User: What chemical problem does this site pose for an antibody? The target is a lipoyl domain-containing protein from Hyphomicrobiales.

Target: MQTPVVLQTLGNDIEEAEVNEWLKSEGDWVTQGEVLILIATPKVSLEVEAPVTGRLVKICASAGELAAVGSTLGIIES

Starting Fv: VH: EVQLVESGGGVVQPGRSLRLSCAASGFDFDDDYSHWVRQAPGKGLEWVAVISHNGGRKYYADSVKGRFTISRDNSKSTLYLQMNNLRAEDTAVYYCARTEIFKFENIRLIGFYADYWGQGTLVTVSS VL: QSVLTQPPSVSAAPGQKVTISCSGSSSKIGLHTVSWYQQLPGTAPKLLIYDDDERRSGIPDRFSGSKSGTSATLGITGLQTGDEADYYCGTDDKKKNAFVFGGGTKLTVL

In silico complex, binder last:
């Protein structure tokens, strides 16, 4: 089963944000609630957590890239 | 109500160590970022250190790197600052402070301000 | 690295208005949000304004914040003697979630 790690809504005025850092690599095992990604906007820092336990099989938005709200940042296979 | 209560301050000689504690209540401590901020007598505020909600990331001001260690015990809702090799310029009131967060789905939003502060604990480093 | 600069002191009579400035490098103030803190004598700092101009719940609307270019301003109208305090601006280092504070401004209400 593959589960997307989605960049959920950030509030009313934010449409995209820069991925600062991935804390895990492709192939790593992750547990639900573990912080995977650090993102920053002008107003807030974001921590994106693993929605499920499994293996991080794909990084879709790399460090330094802009990601749109609602887009998939990575894929976890459980 | 949100409360942060520092303890462990005192008078110590240069080169010695102290450990400060900050007891948190009235909120979910393991969902917040925690900070130490200090204020030398008659001076302004100086940020000292921050620790992430689970302790996985820690950052320090250049003035304290290598000497101070921030840590937390979420089971006790307590923040710590281990201060080694103390110097006269470390003399200050030490505050703990938290950063407001909001959690939505798998996203944690961390603001860029300190919304609650403790009362402070005085550390005096003198011969 | 930039230091946030505040005037060391300001004063005005009860009922009047004051402004307190906070200036830094163009990259510091212009690209980051500003917060303002009140420190009454002998007490801990208290957050007044966050995100440049948002009042914290419970703060009277006679306190206001604004930002333009490389300068931020705290405005206080209808001054009261209880407003005598030190006021600090603050901003951030987004990657460290760290705070940077101005040198502080002492407000005297005469």
């Amino acid at each position: 089963m593959q589960t997307p790690v989605v960049l959920q809504t950030l509030g009313n005025d934010i449409e995209e944000a820069e991925v600062n850092e991935w804390l895990k690599s492709e192939g790593d095992w992750v547990t639900q609630g573990e912080v995977l990604i650090l993102i920053a906007t002008p107003k807030v820092s974001l921590e994106v957590e693993a929605p499920v336990t499994g293996r991080l099989v794909k990084i879709c938005a790399s460090a330094g890239e802009l990601a749109a709200v609602g887009s998939t940042l990575g894929i976890i296979e459980s | 109500e949100v409360q942060l209560v520092e303890s462990g301050g005192g008078v110590v000689q240069p080169g010695r160590s102290l450990r400060l504690s900050c007891a948190a209540s009235g909120f979910d401590f393991d969902d917040d970022y925690s900070h130490w901020v200090r204020q030398a007598p008659g001076k302004g505020l100086e940020w000292v250190a921050v620790i992430s909600h689970n302790g996985g990331r820690k950052y320090y001001a250049d003035s304290v790197k290598g000497r101070f260690t921030i840590s937390r015990d979420n089971s006790k809702s307590t923040l710590y600052l281990q201060m080694n090799n103390l110097r006269a310029e470390d003399t200050a009131v030490y505050y703990c402070a938290r950063t407001e967060i909001f959690k939505f789905e798998n996203i944690r939003l961390i603001g860029f301000y300190a919304d609650y502060w403790g009362q402070g604990t005085l550390v005096t480093v003198s011969s | 690295q930039s230091v946030l600069t505040q005037p060391p002191s300001v004063s005005a009579a009860p009922g009047q208005k004051v402004t307190i400035s906070c200036s830094g490098s163009s990259s510091k103030i212009g690209l980051h949000t500003v917060s303002w803190y009140q420190q009454l004598p002998g007490t801990a700092p208290k957050l007044l304004i966050y995100d440049d101009d948002e009042r914290r719940s419970g703060i009277p609307d006679r306190f206001s914040g604004s930002k333009s270019g490389t300068s931020a301003t705290l405005g206080i109208t209808g001054l009261q003697t209880g407003d005598e305090a030190d006021y600090y601006c603050g901003t951030d280092d987004k990657k460290k979630n760290a705070f940077v504070f101005g040198g502080g401004t002492k407000l005297t209400v005469l």

Model: The site mixes exposed strand backbone, acidic side chains and hydrophobic patches, so a binder must satisfy polar groups while covering nonpolar surface. Every structure and binding effect here is predicted by computation, not measured.

Heavy chain (HC) and light chain (LC) are each numbered sequentially, and residues without a chain label are the target's. Each variant is compared with the template, the best design so far.

User: What happens with HC I107->N in CDR-H3 and LC K94->Y in CDR-L3?

Model: The pair is predicted to be very harmful. HC I107 originally rests against Q8 and V48, and LC K94 against A40 and P42, but the variant has no reliable pose. Losing hydrophobic contact at HC 107 is one possible cause.

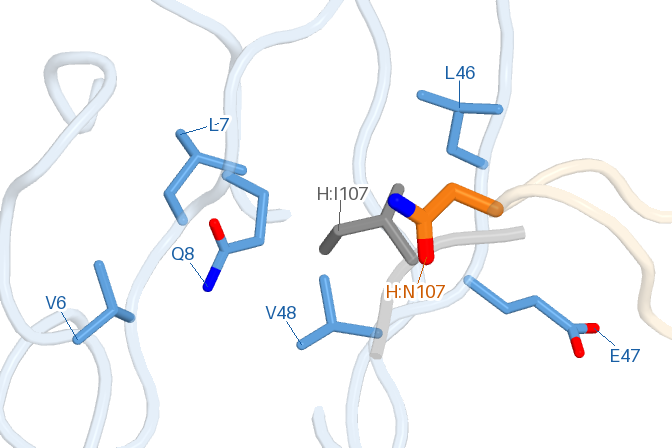
HC I107->N near Q8 and V48, with the old side chain gray, the new one orange and target residues blue. Dashes in these pictures mark polar contacts in a single prediction; only those that persist from model to model count as bonds in the text.

User: And HC E105->G with HC N106->L, both in CDR-H3?

Model: The modelled interface deteriorates sharply. Glycine gives up the contact with Q8. Leucine reaches P51 and keeps the backbone pairing with E49, but loses asparagine's additional hydrogen bond to that backbone. LC N97 also releases S45.

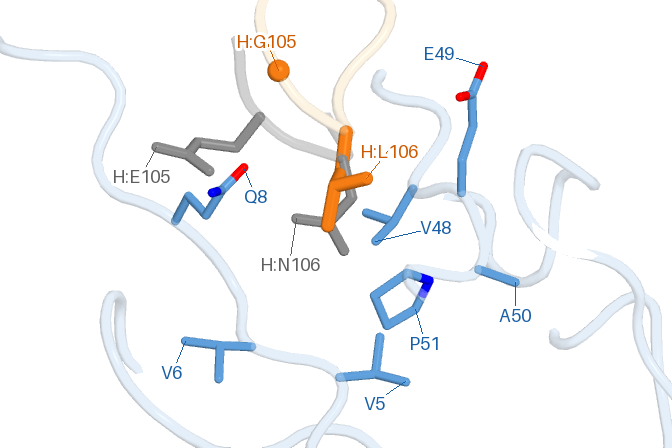
HC N106->L and HC E105->G with Q8, E49 and P51.

User: What about HC N106->V with LC K94->R?

Model: This scores below the template. Valine touches E49 and P51 but cannot make the additional hydrogen bond. Arginine leaves A40 and bonds to the backbone of T41 and P42, while HC E105 bonds to Q8; these gains apparently do not compensate.

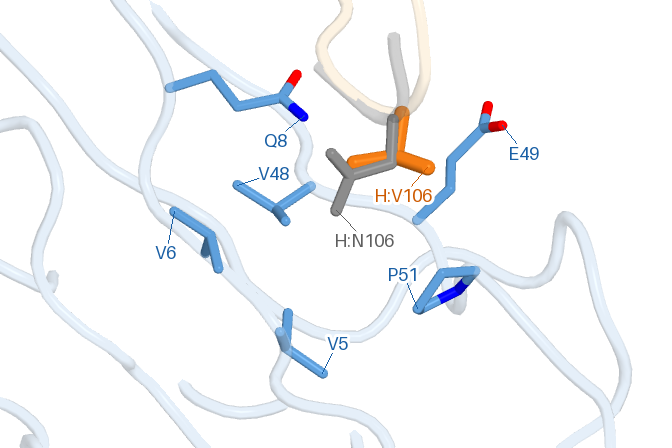
HC N106->V beside E49 and P51.

User: Suppose HC K103->S, also in CDR-H3, accompanies HC N106->F?

Model: That is predicted to be harmful. Serine loses lysine's salt bridge to E49, and phenylalanine trades the additional hydrogen bond for contact with P51. HC R108 also drops its bridge to E47, leaving the acidic strand less well complemented.

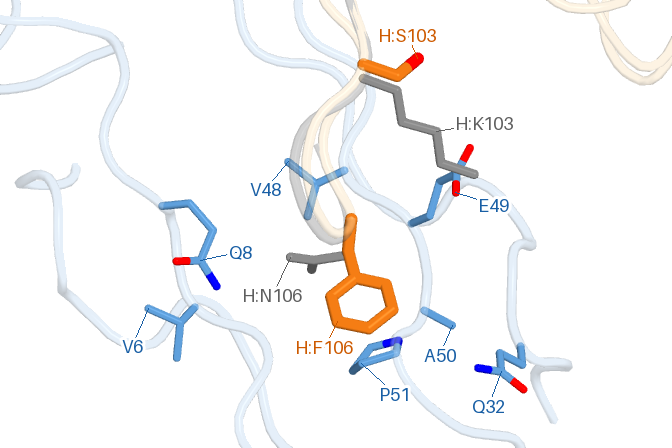
HC N106->F and HC K103->S around E49 and P51.

User: How does HC K103->N fare with LC K94->Y?

Model: It scores far below the template. HC 103 again loses its E49 bridge, and HC H53 its hydrogen bond to E47. The tyrosine leaves P42, stays against A40 and bonds to E18. Since a pose survives here, the earlier loss of one more likely involves HC I107->N.

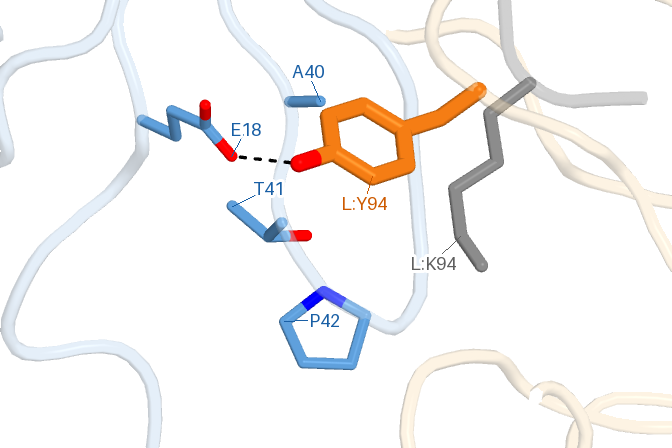
LC K94->Y among E18, A40 and P42.

User: What of HC R57->K in CDR-H2 with HC N106->Y?

Model: The modelled interface deteriorates greatly. Lysine still touches L38, but its salt bridge goes to E21 instead of E47. Tyrosine spreads over Q8, V48, E49 and P51 and bonds to the V6 backbone, yet lacks the additional bond to E49. Broader contact may not replace well-placed polar partners.

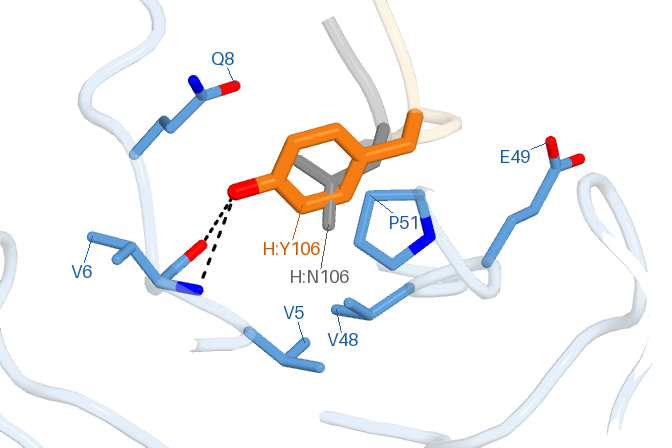
HC N106->Y with V6, Q8, E49 and P51.

User: And HC Y33->I in CDR-H1 with HC I107->P?

Model: These are predicted to be severely harmful, and no dependable pose emerges. Isoleucine lacks tyrosine's hydroxyl for bonding to E47, while proline may distort the loop beside Q8 and V48. Either could be responsible.

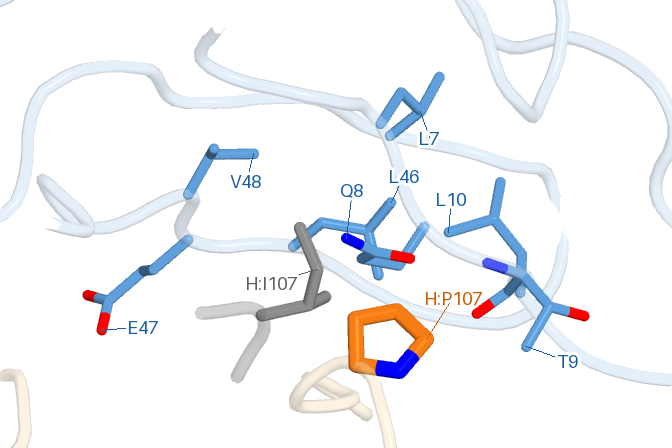
HC I107->P near Q8 and V48, with the variant laid onto the earlier design's pose.

User: What follows from HC F112->A in CDR-H3 and LC D51->P in CDR-L2?

Model: The variant scores below the template. Alanine seems too small to replace the ring covering K43, V44 and S45, and LC T33 and LC K94 also lose their contacts. LC 51 only grazes K43 before and after.

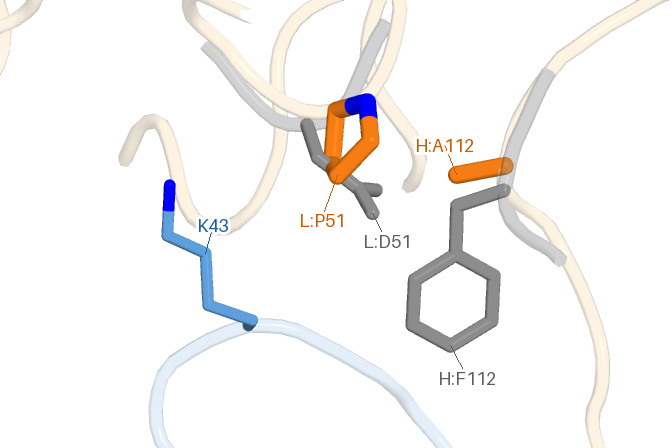
HC F112->A and LC D51->P near K43, with the old binder laid onto the new pose.

User: What about HC F112->H?

Model: The modelled interface improves, and this becomes the template. Histidine keeps a ring against K43 and V44 while adding hydrogen bonds to S45 and to the backbone of P42 and S45. A polar ring seems to suit this loop, even though LC K94 and LC N97 lose contacts.

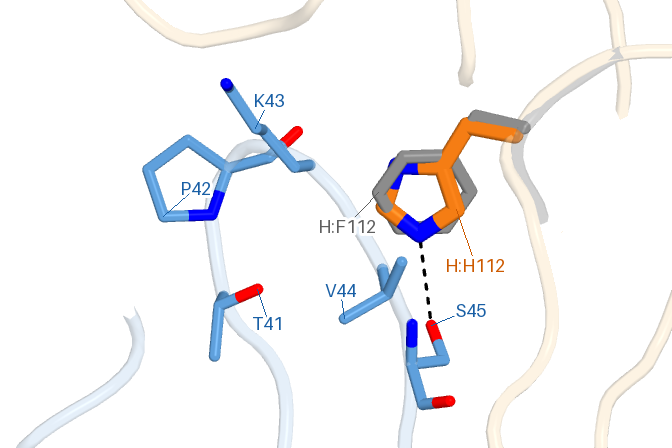
HC F112->H with P42, K43, V44 and S45.

User: How about HC N106->T with HC L109->D, in CDR-H3?

Model: Together they score far below the new template. Threonine touches P51 but loses the additional E49 bond. Leucine lies against L10 and L46, whereas aspartate retains only L46, and a charge probably sits poorly on that hydrophobic patch.

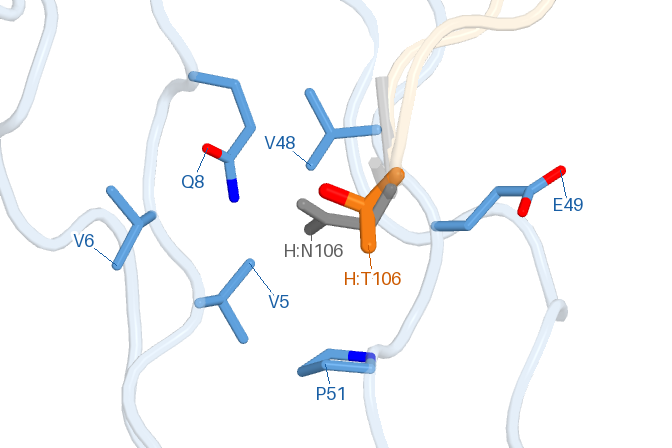
HC N106->T near E49 and P51.

User: And HC L109->I with LC L31->K in CDR-L1?

Model: This pair is predicted to be helpful and is carried forward. Isoleucine stays on L46 and exchanges L10 for V44, while HC I110 gains contact with L46, suggesting a snugger hydrophobic fit. LC 31 merely brushes P42 in both forms, though its share cannot be separated.

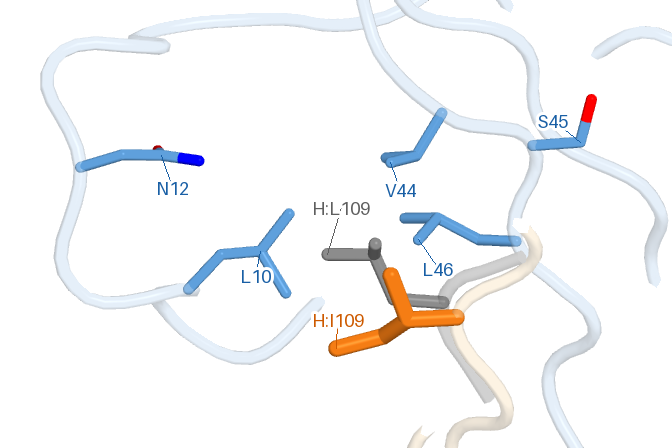
HC L109->I among L10, V44 and L46.

User: What does HC I110->P do in CDR-H3?

Model: It is predicted to be very harmful, leaving no trustworthy pose. Isoleucine lies along S45, L46 and E47 and pairs with the S45 backbone. Proline has no amide hydrogen to donate, so it probably breaks that pairing.

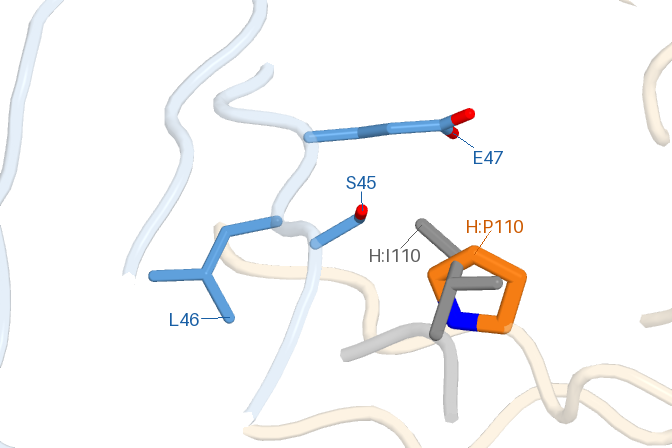
HC I110->P beside S45, L46 and E47.

User: What about HC I109->F with its CDR-H3 neighbour HC G111->T?

Model: The combination is predicted to be harmless but no better, so the template stays. Phenylalanine adds T9 and L10 to V44 and L46, and HC R108 regains its E47 bridge, but HC I110 loses L46. Threonine, like glycine, hardly meets the target. Gains and losses may cancel.

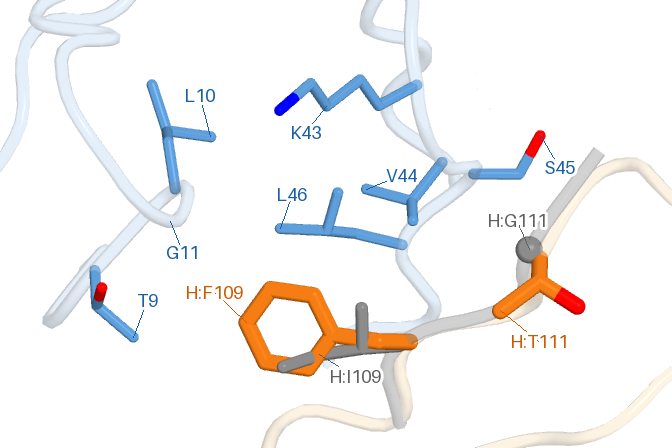
HC I109->F and HC G111->T with T9, L10, V44 and L46.

User: And HC E105->F with LC H32->Y in CDR-L1?

Model: The modelled interface improves, and both substitutions join the template. Tyrosine settles against T41 and P42, where histidine only skims P42. HC E105 has no stable contact by now, and phenylalanine just grazes Q8. Elsewhere, HC F104 meets L10, HC H112 bonds to the P42 backbone, and LC K31 bridges to E18. Tyrosine's packing is a plausible contributor, but neither substitution is isolated.

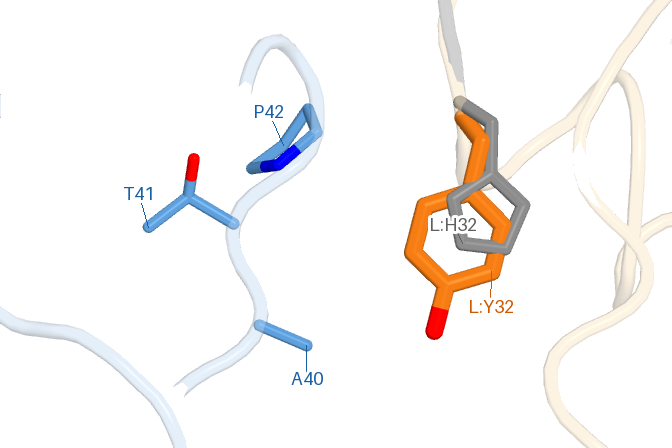
LC H32->Y with A40, T41 and P42.

User: What happens with HC F105->Y?

Model: It scores level with the template, which is retained. Tyrosine contacts Q8 more fully and HC I107 gains V48, but HC F104 loses L10. The hydroxyl seems to offer no net advantage.

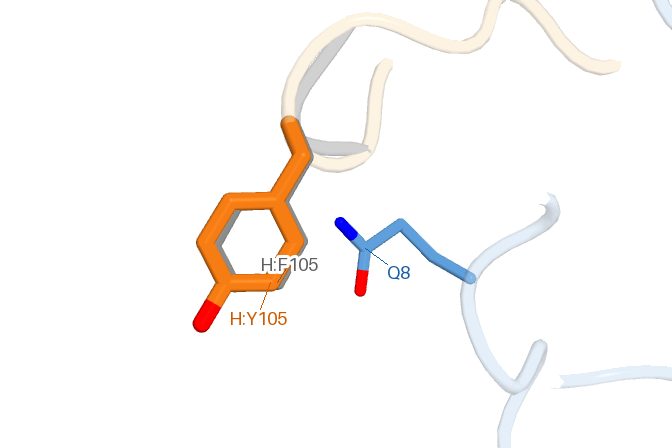
HC F105->Y beside Q8.

User: Which design is best overall?

Model: The one carrying HC E105->F, HC L109->I, HC F112->H, LC L31->K and LC H32->Y. It scores far above the start, with a confidently predicted interface.

Final Fv: VH: EVQLVESGGGVVQPGRSLRLSCAASGFDFDDDYSHWVRQAPGKGLEWVAVISHNGGRKYYADSVKGRFTISRDNSKSTLYLQMNNLRAEDTAVYYCARTEIFKFFNIRIIGHYADYWGQGTLVTVSS VL: QSVLTQPPSVSAAPGQKVTISCSGSSSKIGKYTVSWYQQLPGTAPKLLIYDDDERRSGIPDRFSGSKSGTSATLGITGLQTGDEADYYCGTDDKKKNAFVFGGGTKLTVL

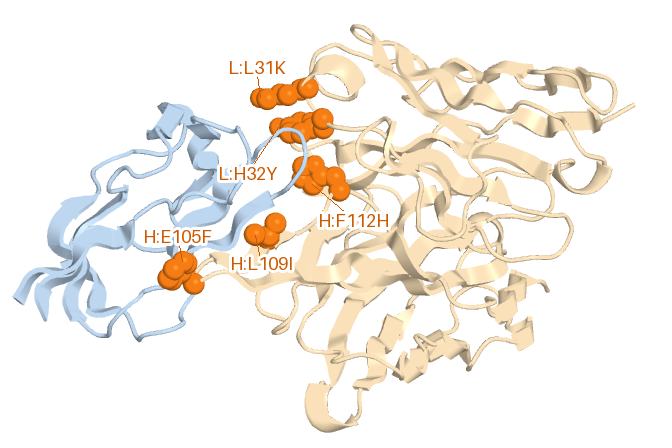
The whole final complex, with the target pale blue, the binder pale orange and side chains that differ from the start as orange spheres.

User: So what does this target want from a binder?

Model: The predictions favor a CDR-H3 that pairs with the target's strand, through HC N106, HC R108 and HC I110 to the backbone of E49, E47 and S45. The acidic side chains call for donors and positive charge: HC Y33, HC H53 and HC R57 at E47, HC K103 and HC R108 at E49, and LC K31 at E18.

Hydrophobic side chains at HC 104, 107, 109 and 110 cover L10, V44 and L46. The loop around P42 favors rings, with a hydrogen-bonding histidine at HC 112 and tyrosine at LC 32.

The clearest thing to avoid is proline at HC 110. Replacing HC N106 or HC I107, removing the charge at HC 103, placing an acid at HC 109 and shrinking HC 112 also look unfavorable, though that evidence comes only from paired substitutions.